# Substitutions in a helical minibinder against a Chamaesiphon DUF4359 protein

The starting design is a 70-residue minibinder of three helices, which sits with its second and third helices against a DUF4359 domain-containing protein from Chamaesiphon. All structures and binding effects described here are computed, not measured.

Target sequence: MARWQIALLGIFALCGLALTNPDRAAYETYAVEQIGNLARDQCDRDPGGLGVLVQGPCRVAVAAYLPQLRPLLSATTSRQNLFLFSIYRSDISVPSVNFNTRIESIGIFNRFFTYKAP

Starting binder sequence: DPEFRELLREFKEDVDRILEEFIEEGGIPELAMRLMLKILEFFKRVAEDDGLPAVAAIYQQFIDLYRAQA

Modelled complex:
């Protein structure tokens, strides 16, 4: 492959990255799922930490509260937009079930990769 | 082409160094920005070496943007 073709392919790749830099709405959908996974894991380890004694009722409670997470995410998420990709930082507190978490994710290629979570 | 092979070798060494420093320091946003800068610098040099100054200028604009974030 000629070297000038390599330089031009790099420009095409930059355009592709910019077009696949996922927005805030996509992140919120992803983050609700991630928080749900974290909450269910808490149910498995220590359901008393969420106010229930057994895993089944704890998981039902999580499912009941998940729809309320999206407005909280909208209020507590910051986006660092680097044009080719983004960094999303969320600091979530759900007082009704004593749940606190901090999530940091990279948004790239229309995907999210969480690199910091409790 | 020995000049291009040397450029690739330098790029690979720089990427390896950045990844090793990440293991010691941590920080995914810093790693992502440093890797992007190195990739942009590589493509800028390829464009310059092949006489494509308009293409090199595009890469330089992104390099300047990412350096301002550091």
């Amino acid at each position: 492959m000629a070297r000038w073709q390599i330089a031009l392919l790099g420009i095409f790749a930059l355009c592709g990255l910019a077009l696949t830099n996922p927005d805030r709405a996509a992140y919120e959908t992803y983050a609700v799922e991630q928080i749900g996974n974290l909450a269910r894991d808490q149910c498995d380890r220590d359901p008393g930490g969420l106010g229930v004694l057994v895993q089944g009722p704890c998981r039902v409670a999580v499912a009941a509260y998940l729809p309320q997470l999206r407005p909280l995410l909208s209020a507590t998420t910051s986006r660092q937009n680097l044009f080719l990709f983004s960094i999303y930082r969320s600091d979530i507190s759900v007082p009704s079930v004593n749940f606190n978490t901090r999530i940091e994710s990279i948004g790239i290629f229309n995907r999210f990769f969480t690199y910091k979570a409790p | 082409d020995p000049e291009f092979r040397e450029l690739l070798r330098e790029f690979k060494e720089d990427v390896d160094r950045i990844l090793e420093e990440f293991i010691e320091e941590g920080g995914i946003p810093e790693l992502a920005m440093r890797l992007m800068l190195k990739i942009l610098e590589f493509f800028k040099r390829v464009a310059e070496d092949d006489g494509l100054p308009a293409v090199a200028a595009i890469y330089q604009q992104f390099i300047d943007l990412y350096r301002a974030q550091a």

The target offers a largely hydrophobic helix, with contacts from Arg3 to Leu14, and a neighboring surface of loops and strands. At one end, binder Asp1 and Asp50 form salt bridges with target Arg3, and binder Leu52 rests on target Trp4. Binder Phe43, Val55, Ile58, Tyr59 and Phe62 follow the target helix. Farther along, binder Met36, Tyr66 and Gln69 meet the target loop spanning Leu82 to Phe85, while binder Ile28 and Pro29 reach target Tyr115.

Each mutant is built on the current lead, the best design so far, and compared with it.

## 1. F43I and L52E

Binder Phe43, in helix 2, lies against target Ile6 and Gly10, while Leu52, in the following loop, contacts target Trp4. In the prediction, F43I with L52E appears to impair binding, so the starting design remains the current lead. The mutant cannot be placed reliably on the target. Either losing the ring or putting a charge beside the tryptophan could be responsible.

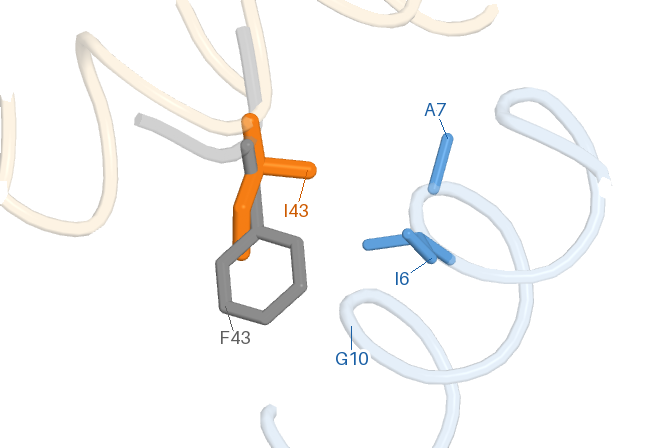
F43I near target Ile6, Ala7 and Gly10, with the old side chain gray, the new one orange and target residues blue. Each close-up shows one of several predicted models, with close polar atoms joined by dashes; the text follows the consensus of the predictions, so the two can differ.

## 2. D1Y and Y59R

Binder Asp1 pairs with target Arg3. Tyr59, in binder helix 3, covers target Gly10, Ile11 and Leu14 and hydrogen bonds to the backbone of Ala7 and Ile11. The double mutant is predicted to be a weaker binder than the current lead and is set aside. Its binding geometry is uncertain. It removes a salt-bridge partner and brings a charge to a nonpolar surface, and either might be costly.

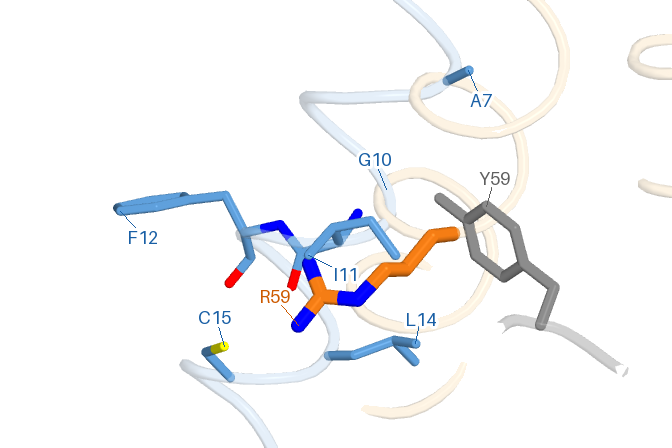
Y59R, overlaid on the earlier design's pose, with target Ala7, Gly10, Ile11, Phe12, Leu14 and Cys15.

## 3. D50E

Asp50, at the end of binder helix 2, touches target Arg3 and Trp4, forming a salt bridge with the first and a hydrogen bond to the backbone of the second. Between D50E and the current lead, the predicted advantage goes to the mutant, which becomes the new lead. Glu50 still lies against both residues, but neither polar interaction appears in the model. The longer side chain may fit more comfortably, though the contacts do not explain the gain.

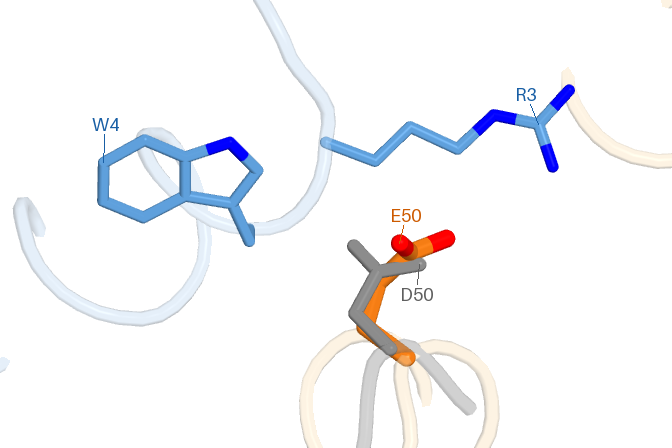
D50E beside target Arg3 and Trp4.

## 4. D1K and F62I

Binder Asp1 forms its salt bridge with target Arg3, and Phe62, in helix 3, now sits among target Leu14, Phe83 and Leu84. Modeling suggests that D1K with F62I greatly loosens binding relative to the current lead, so neither is kept. No dependable complex emerges. Lysine could repel the arginine, and isoleucine may be too short to bridge the target's helix and loop, but the two effects cannot be separated.

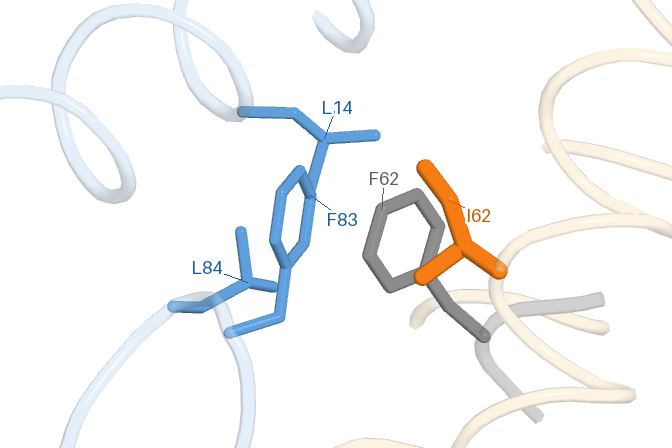
F62I with target Leu14, Phe83 and Leu84.

## 5. L52R

Binder Leu52, the loop residue resting on target Trp4, now changes alone. L52R appears to impair predicted binding, and the leucine stays. The arginine's contacts cannot be read with confidence. A compact hydrophobic side chain probably suits the indole ring better than a charged one here, which would also fit the earlier mutant containing L52E.

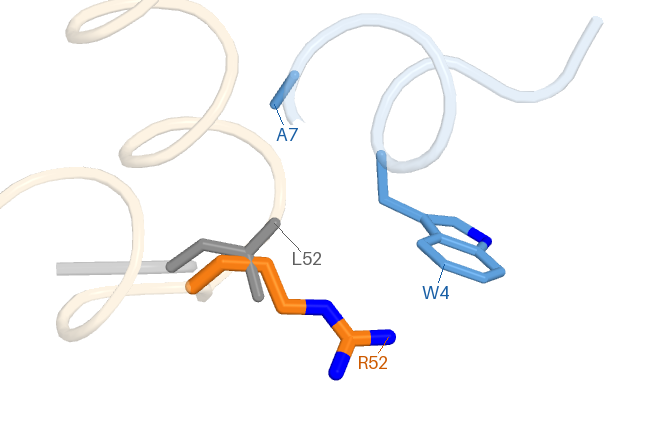
L52R near target Trp4 and Ala7.

## 6. F43G

This substitution removes the binder ring that covers target Ile6 and Gly10. The F43G mutant is computed to be a weaker binder than the current lead and is dropped. Gly43 only grazes target Ala7, and a distant hydrogen bond in the lead, from binder Gln69 to target Gln80, disappears. Because target Gly10 has no side chain, it likely leaves a hollow that takes a large binder residue to fill.

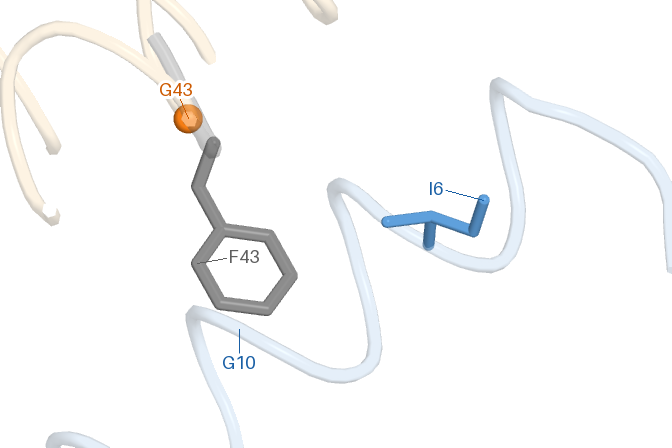
F43G opposite target Ile6 and Gly10.

## 7. F22L and Y59F

In the current lead, Phe22 of binder helix 1 touches target Ile106. Binder Tyr59 lies along the target helix, hydrogen bonding to the backbone of Ala7, Gly10 and Ile11. With F22L and Y59F together, the predicted advantage stays with the current lead.

Leu22 makes no lasting target contact, while Phe59 keeps the ring contacts with target Gly10, Ile11 and Leu14 without the hydrogen bonds. Binder Leu40 also leaves target Leu14, and binder Gln69 loses its bond to target Gln80. Either substitution could account for the result.

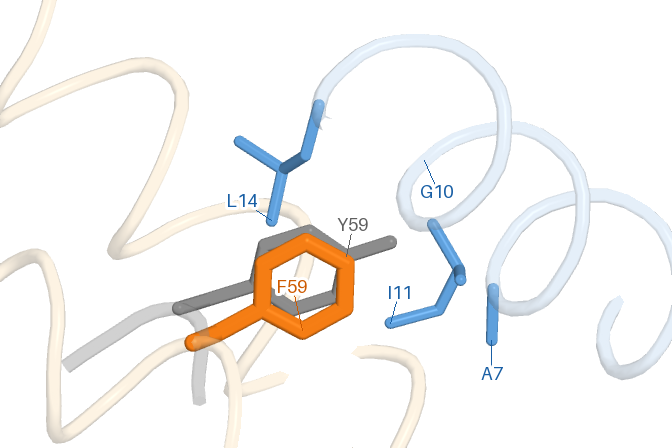
Y59F against target Ala7, Gly10, Ile11 and Leu14.

## 8. Y66F

Tyr66, in binder helix 3, nestles against target Leu82, Leu84 and Phe85 and hydrogen bonds to the Leu82 backbone. The calculation suggests that Y66F sharply loosens binding compared with the current lead, so the tyrosine is retained. There is no trustworthy model of the new contacts. Since only the hydroxyl is removed, its hydrogen bond probably helps fix the binder against this target loop.

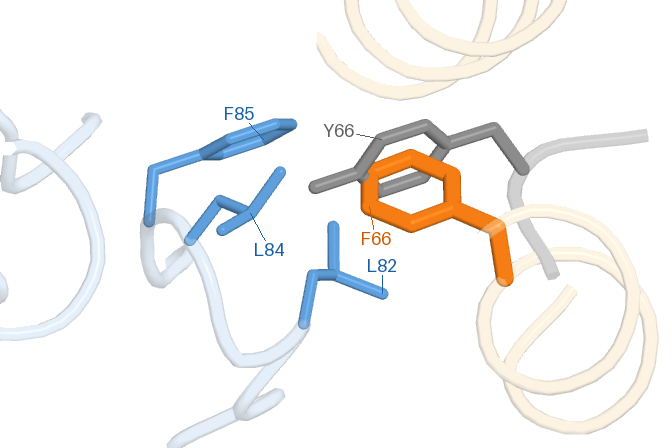
Y66F beside target Leu82, Leu84 and Phe85.

## 9. F43R

Here arginine replaces binder Phe43 over target Ile6 and Gly10. F43R appears to impair predicted binding severely and is not carried forward. The mutant finds no well-defined position on the target. Arginine has bulk, but its charge would be poorly compensated on this surface. Taken with glycine and, less directly, isoleucine, it suggests that the site prefers something both large and nonpolar.

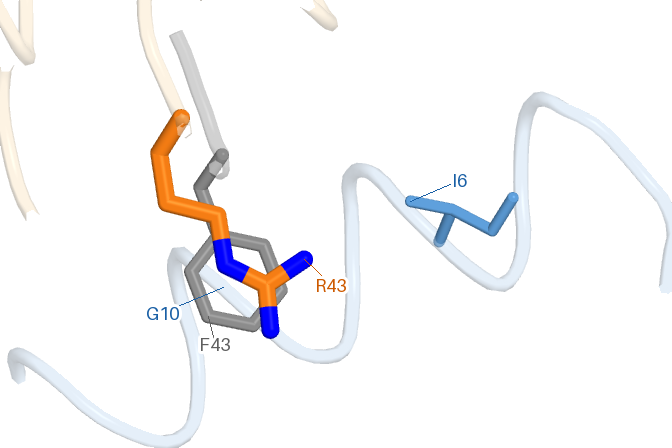
F43R facing target Ile6 and Gly10.

## 10. Y66V

Valine takes the place of binder Tyr66, which contacts target Leu82, Leu84 and Phe85 and bonds to the loop backbone. The Y66V mutant is predicted to be a far weaker binder than the current lead and is discarded. Its placement is unresolved. Like phenylalanine, valine cannot supply the side-chain hydrogen bond, and it presumably gives up much of the ring's contact surface too.

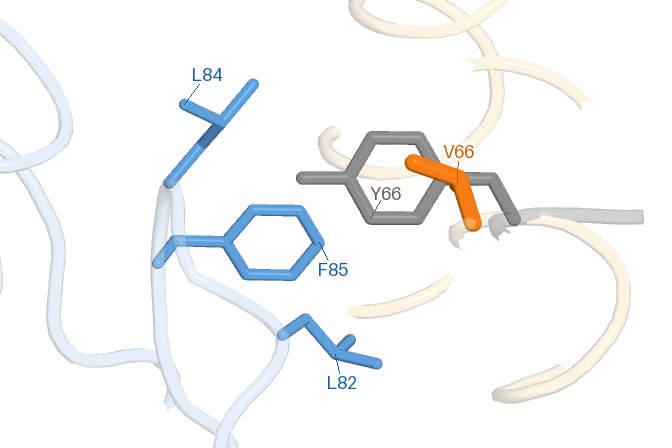
Y66V, superimposed on the earlier design's pose, with target Leu82, Leu84 and Phe85.

## 11. A47M and Y59R

Ala47, in binder helix 2, just brushes target Ala7, while binder Tyr59 runs along the target helix from Ala7 to Leu14. Comparing A47M plus Y59R with the current lead, the prediction heavily favors the lead, which stands. The new interface is too uncertain to interpret. Both mutants containing Arg59 fare poorly, consistent with a penalty for burying charge, but neither isolates it, and methionine might add crowding.

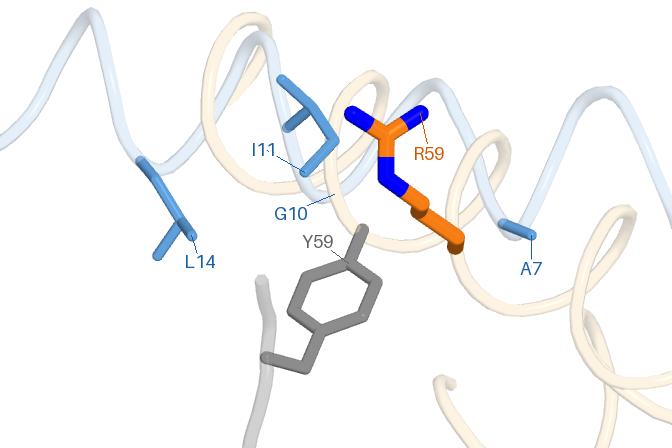
Y59R, placed on the earlier design's pose, with target Ala7, Gly10, Ile11 and Leu14.

## 12. A32M and Q69N

In the current lead, Ala32 of binder helix 2 makes only glancing contact with target Ile106. Gln69, near the end of binder helix 3, touches target Leu82 and hydrogen bonds to Gln80. The modeled complex suggests that A32M with Q69N tightens binding, and both join D50E in the lead.

Met32 reaches target Phe85, Asn69 keeps the Leu82 contact without the hydrogen bond, and binder Ile28 picks up target Ile106. Added hydrophobic contact is a plausible explanation, although neither substitution is tested alone.

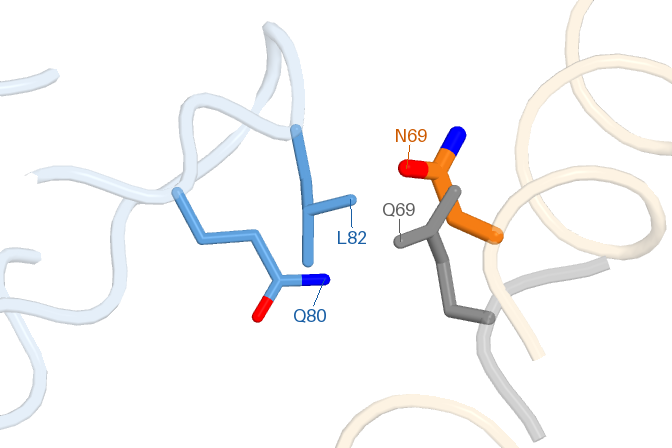
Q69N with target Gln80 and Leu82.

## 13. Y59F

This time the only change is to binder Tyr59, whose hydroxyl bonds to the backbone of target Ala7 and Ile11. Y59F appears to have essentially no effect on predicted binding, and the current lead keeps tyrosine. Phe59 preserves the ring contacts with target Gly10, Ile11 and Leu14, though binder Leu40 and Val55 lose touch with target Leu14 and Ala7, respectively.

The ring seems to matter more than the hydroxyl here, unlike at binder position 66. That points toward F22L as the liability in mutant 7, with the caveat that the lead has changed since.

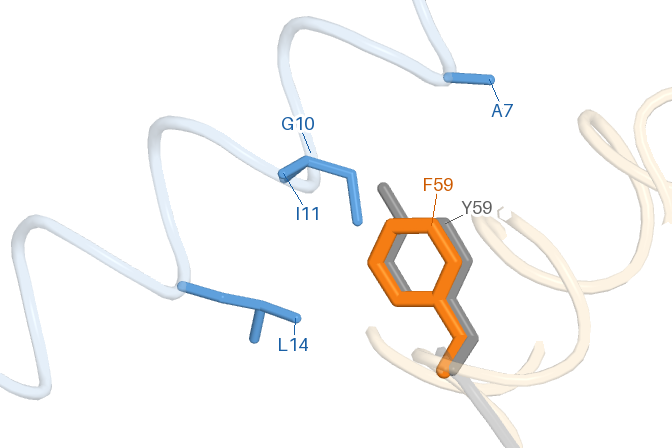
Y59F alongside target Ala7, Gly10, Ile11 and Leu14.

## 14. Y66R

Arginine now replaces binder Tyr66 at its site against target Leu82, Leu84 and Phe85. The Y66R mutant is expected to bind far more weakly than the current lead and is not kept. The modeling settles on no convincing arrangement. Arginine can donate hydrogen bonds, but it is flexible and charged. All three replacements suggest a need for a neutral donor held toward the target backbone by a rigid ring.

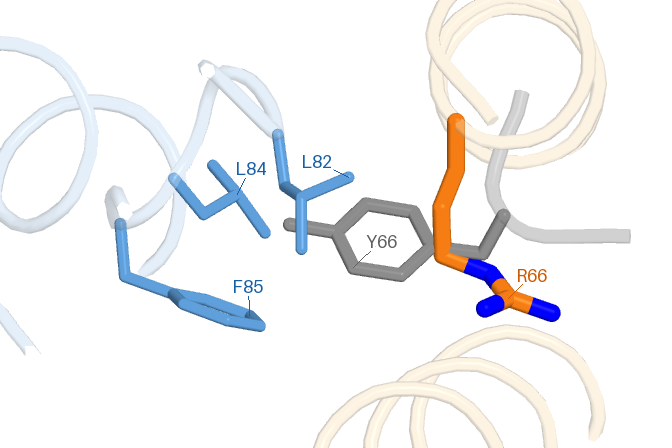
Y66R near target Leu82, Leu84 and Phe85.

## 15. G27I

Gly27 lies in the loop between binder helices 1 and 2 and has no consistent contact with the target. For G27I against the current lead, a large predicted advantage goes to the mutant, which takes over as lead.

Ile27 settles against target Phe113. Binder Pro29 takes up the contact with target Ile106 that binder Ile28 loses, and binder Met32 and Met36 reach target Ile108 and Leu17, respectively. The gain probably reflects both the new hydrophobic side chain and a closer seating of this end of the binder on the target's strands.

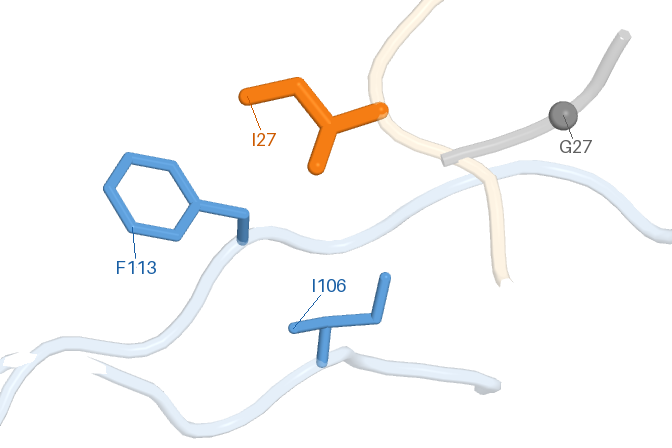
G27I, with the old binder overlaid on the new pose, near target Ile106 and Phe113.

## 16. A47S and E50Q

Binder Ala47 lightly touches target Ala7, and binder Glu50 lies against target Arg3 and Trp4. The modeled complex suggests that A47S with E50Q leaves binding about the same, so the current lead is unchanged. Both new residues keep those contacts, while binder Val46 loses target Arg3. A negative charge at position 50 thus seems dispensable, unless the two substitutions offset each other.

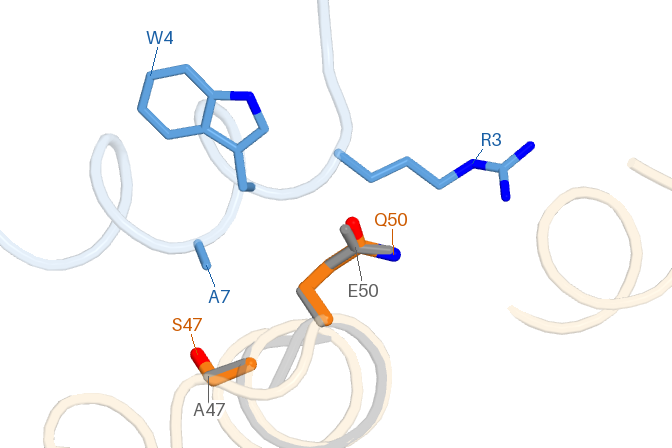
E50Q and A47S with target Arg3, Trp4 and Ala7.

## 17. F4Y

Phe4, in binder helix 1, leans on target Arg3. F4Y appears to make no appreciable difference to predicted binding, and the current lead stays. Tyr4 holds the same contact, though binder Val46 no longer touches target Ile6. The added hydroxyl makes no hydrogen bond to the target, which may be why it adds nothing.

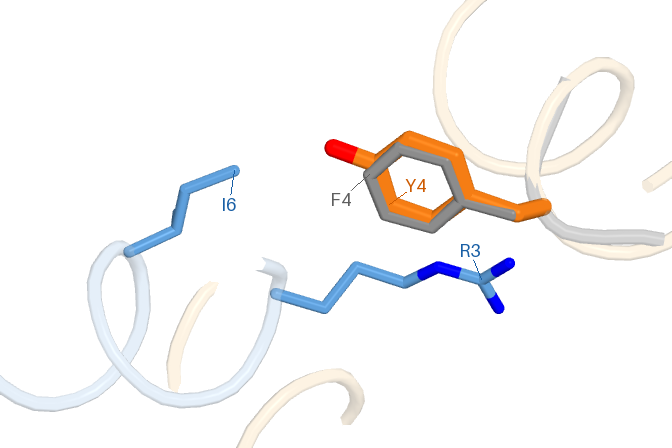
F4Y beside target Arg3 and Ile6.

## The resulting design and what the target favors

The best design overall is mutant 15, which carries G27I, A32M, D50E and Q69N. It is predicted to bind far better than the start, and its interface is modeled with confidence. In this final model, binder Asn69 also hydrogen bonds to target Gln80.

Final binder sequence: DPEFRELLREFKEDVDRILEEFIEEGIIPELMMRLMLKILEFFKRVAEDEGLPAVAAIYQQFIDLYRANA

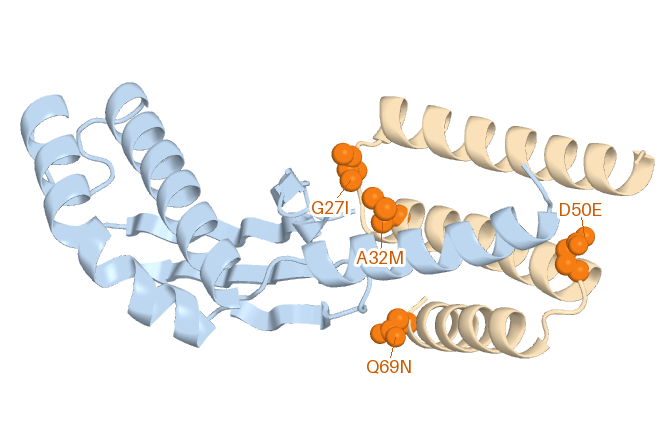
The whole final complex, with the target pale blue, the binder pale orange and side chains that differ from the start as orange spheres.

The predictions favor a continuous hydrophobic face spanning the target's helix, loop and strands. At its center, they favor binder Phe43 over target Ile6 and Gly10, tyrosine or phenylalanine at position 59, and specifically tyrosine at 66, whose hydroxyl reaches the target Leu82 backbone. Binder Leu52 suits target Trp4. Binder Phe22 and Phe62 also look worth preserving, although that evidence comes from paired substitutions.

Toward the target's strands, the predictions reward more hydrophobic contact, most clearly from binder Ile27 against target Phe113, and they favor Met32 and Asn69 as a pair. Near target Arg3 there is more latitude: binder position 50 does better with glutamate than aspartate and seems to accept glutamine, while position 4 takes phenylalanine or tyrosine. The changes to avoid are putting charge at binder positions 43, 52, 59 or 66, shrinking the central aromatic side chains, and removing the hydroxyl of Tyr66.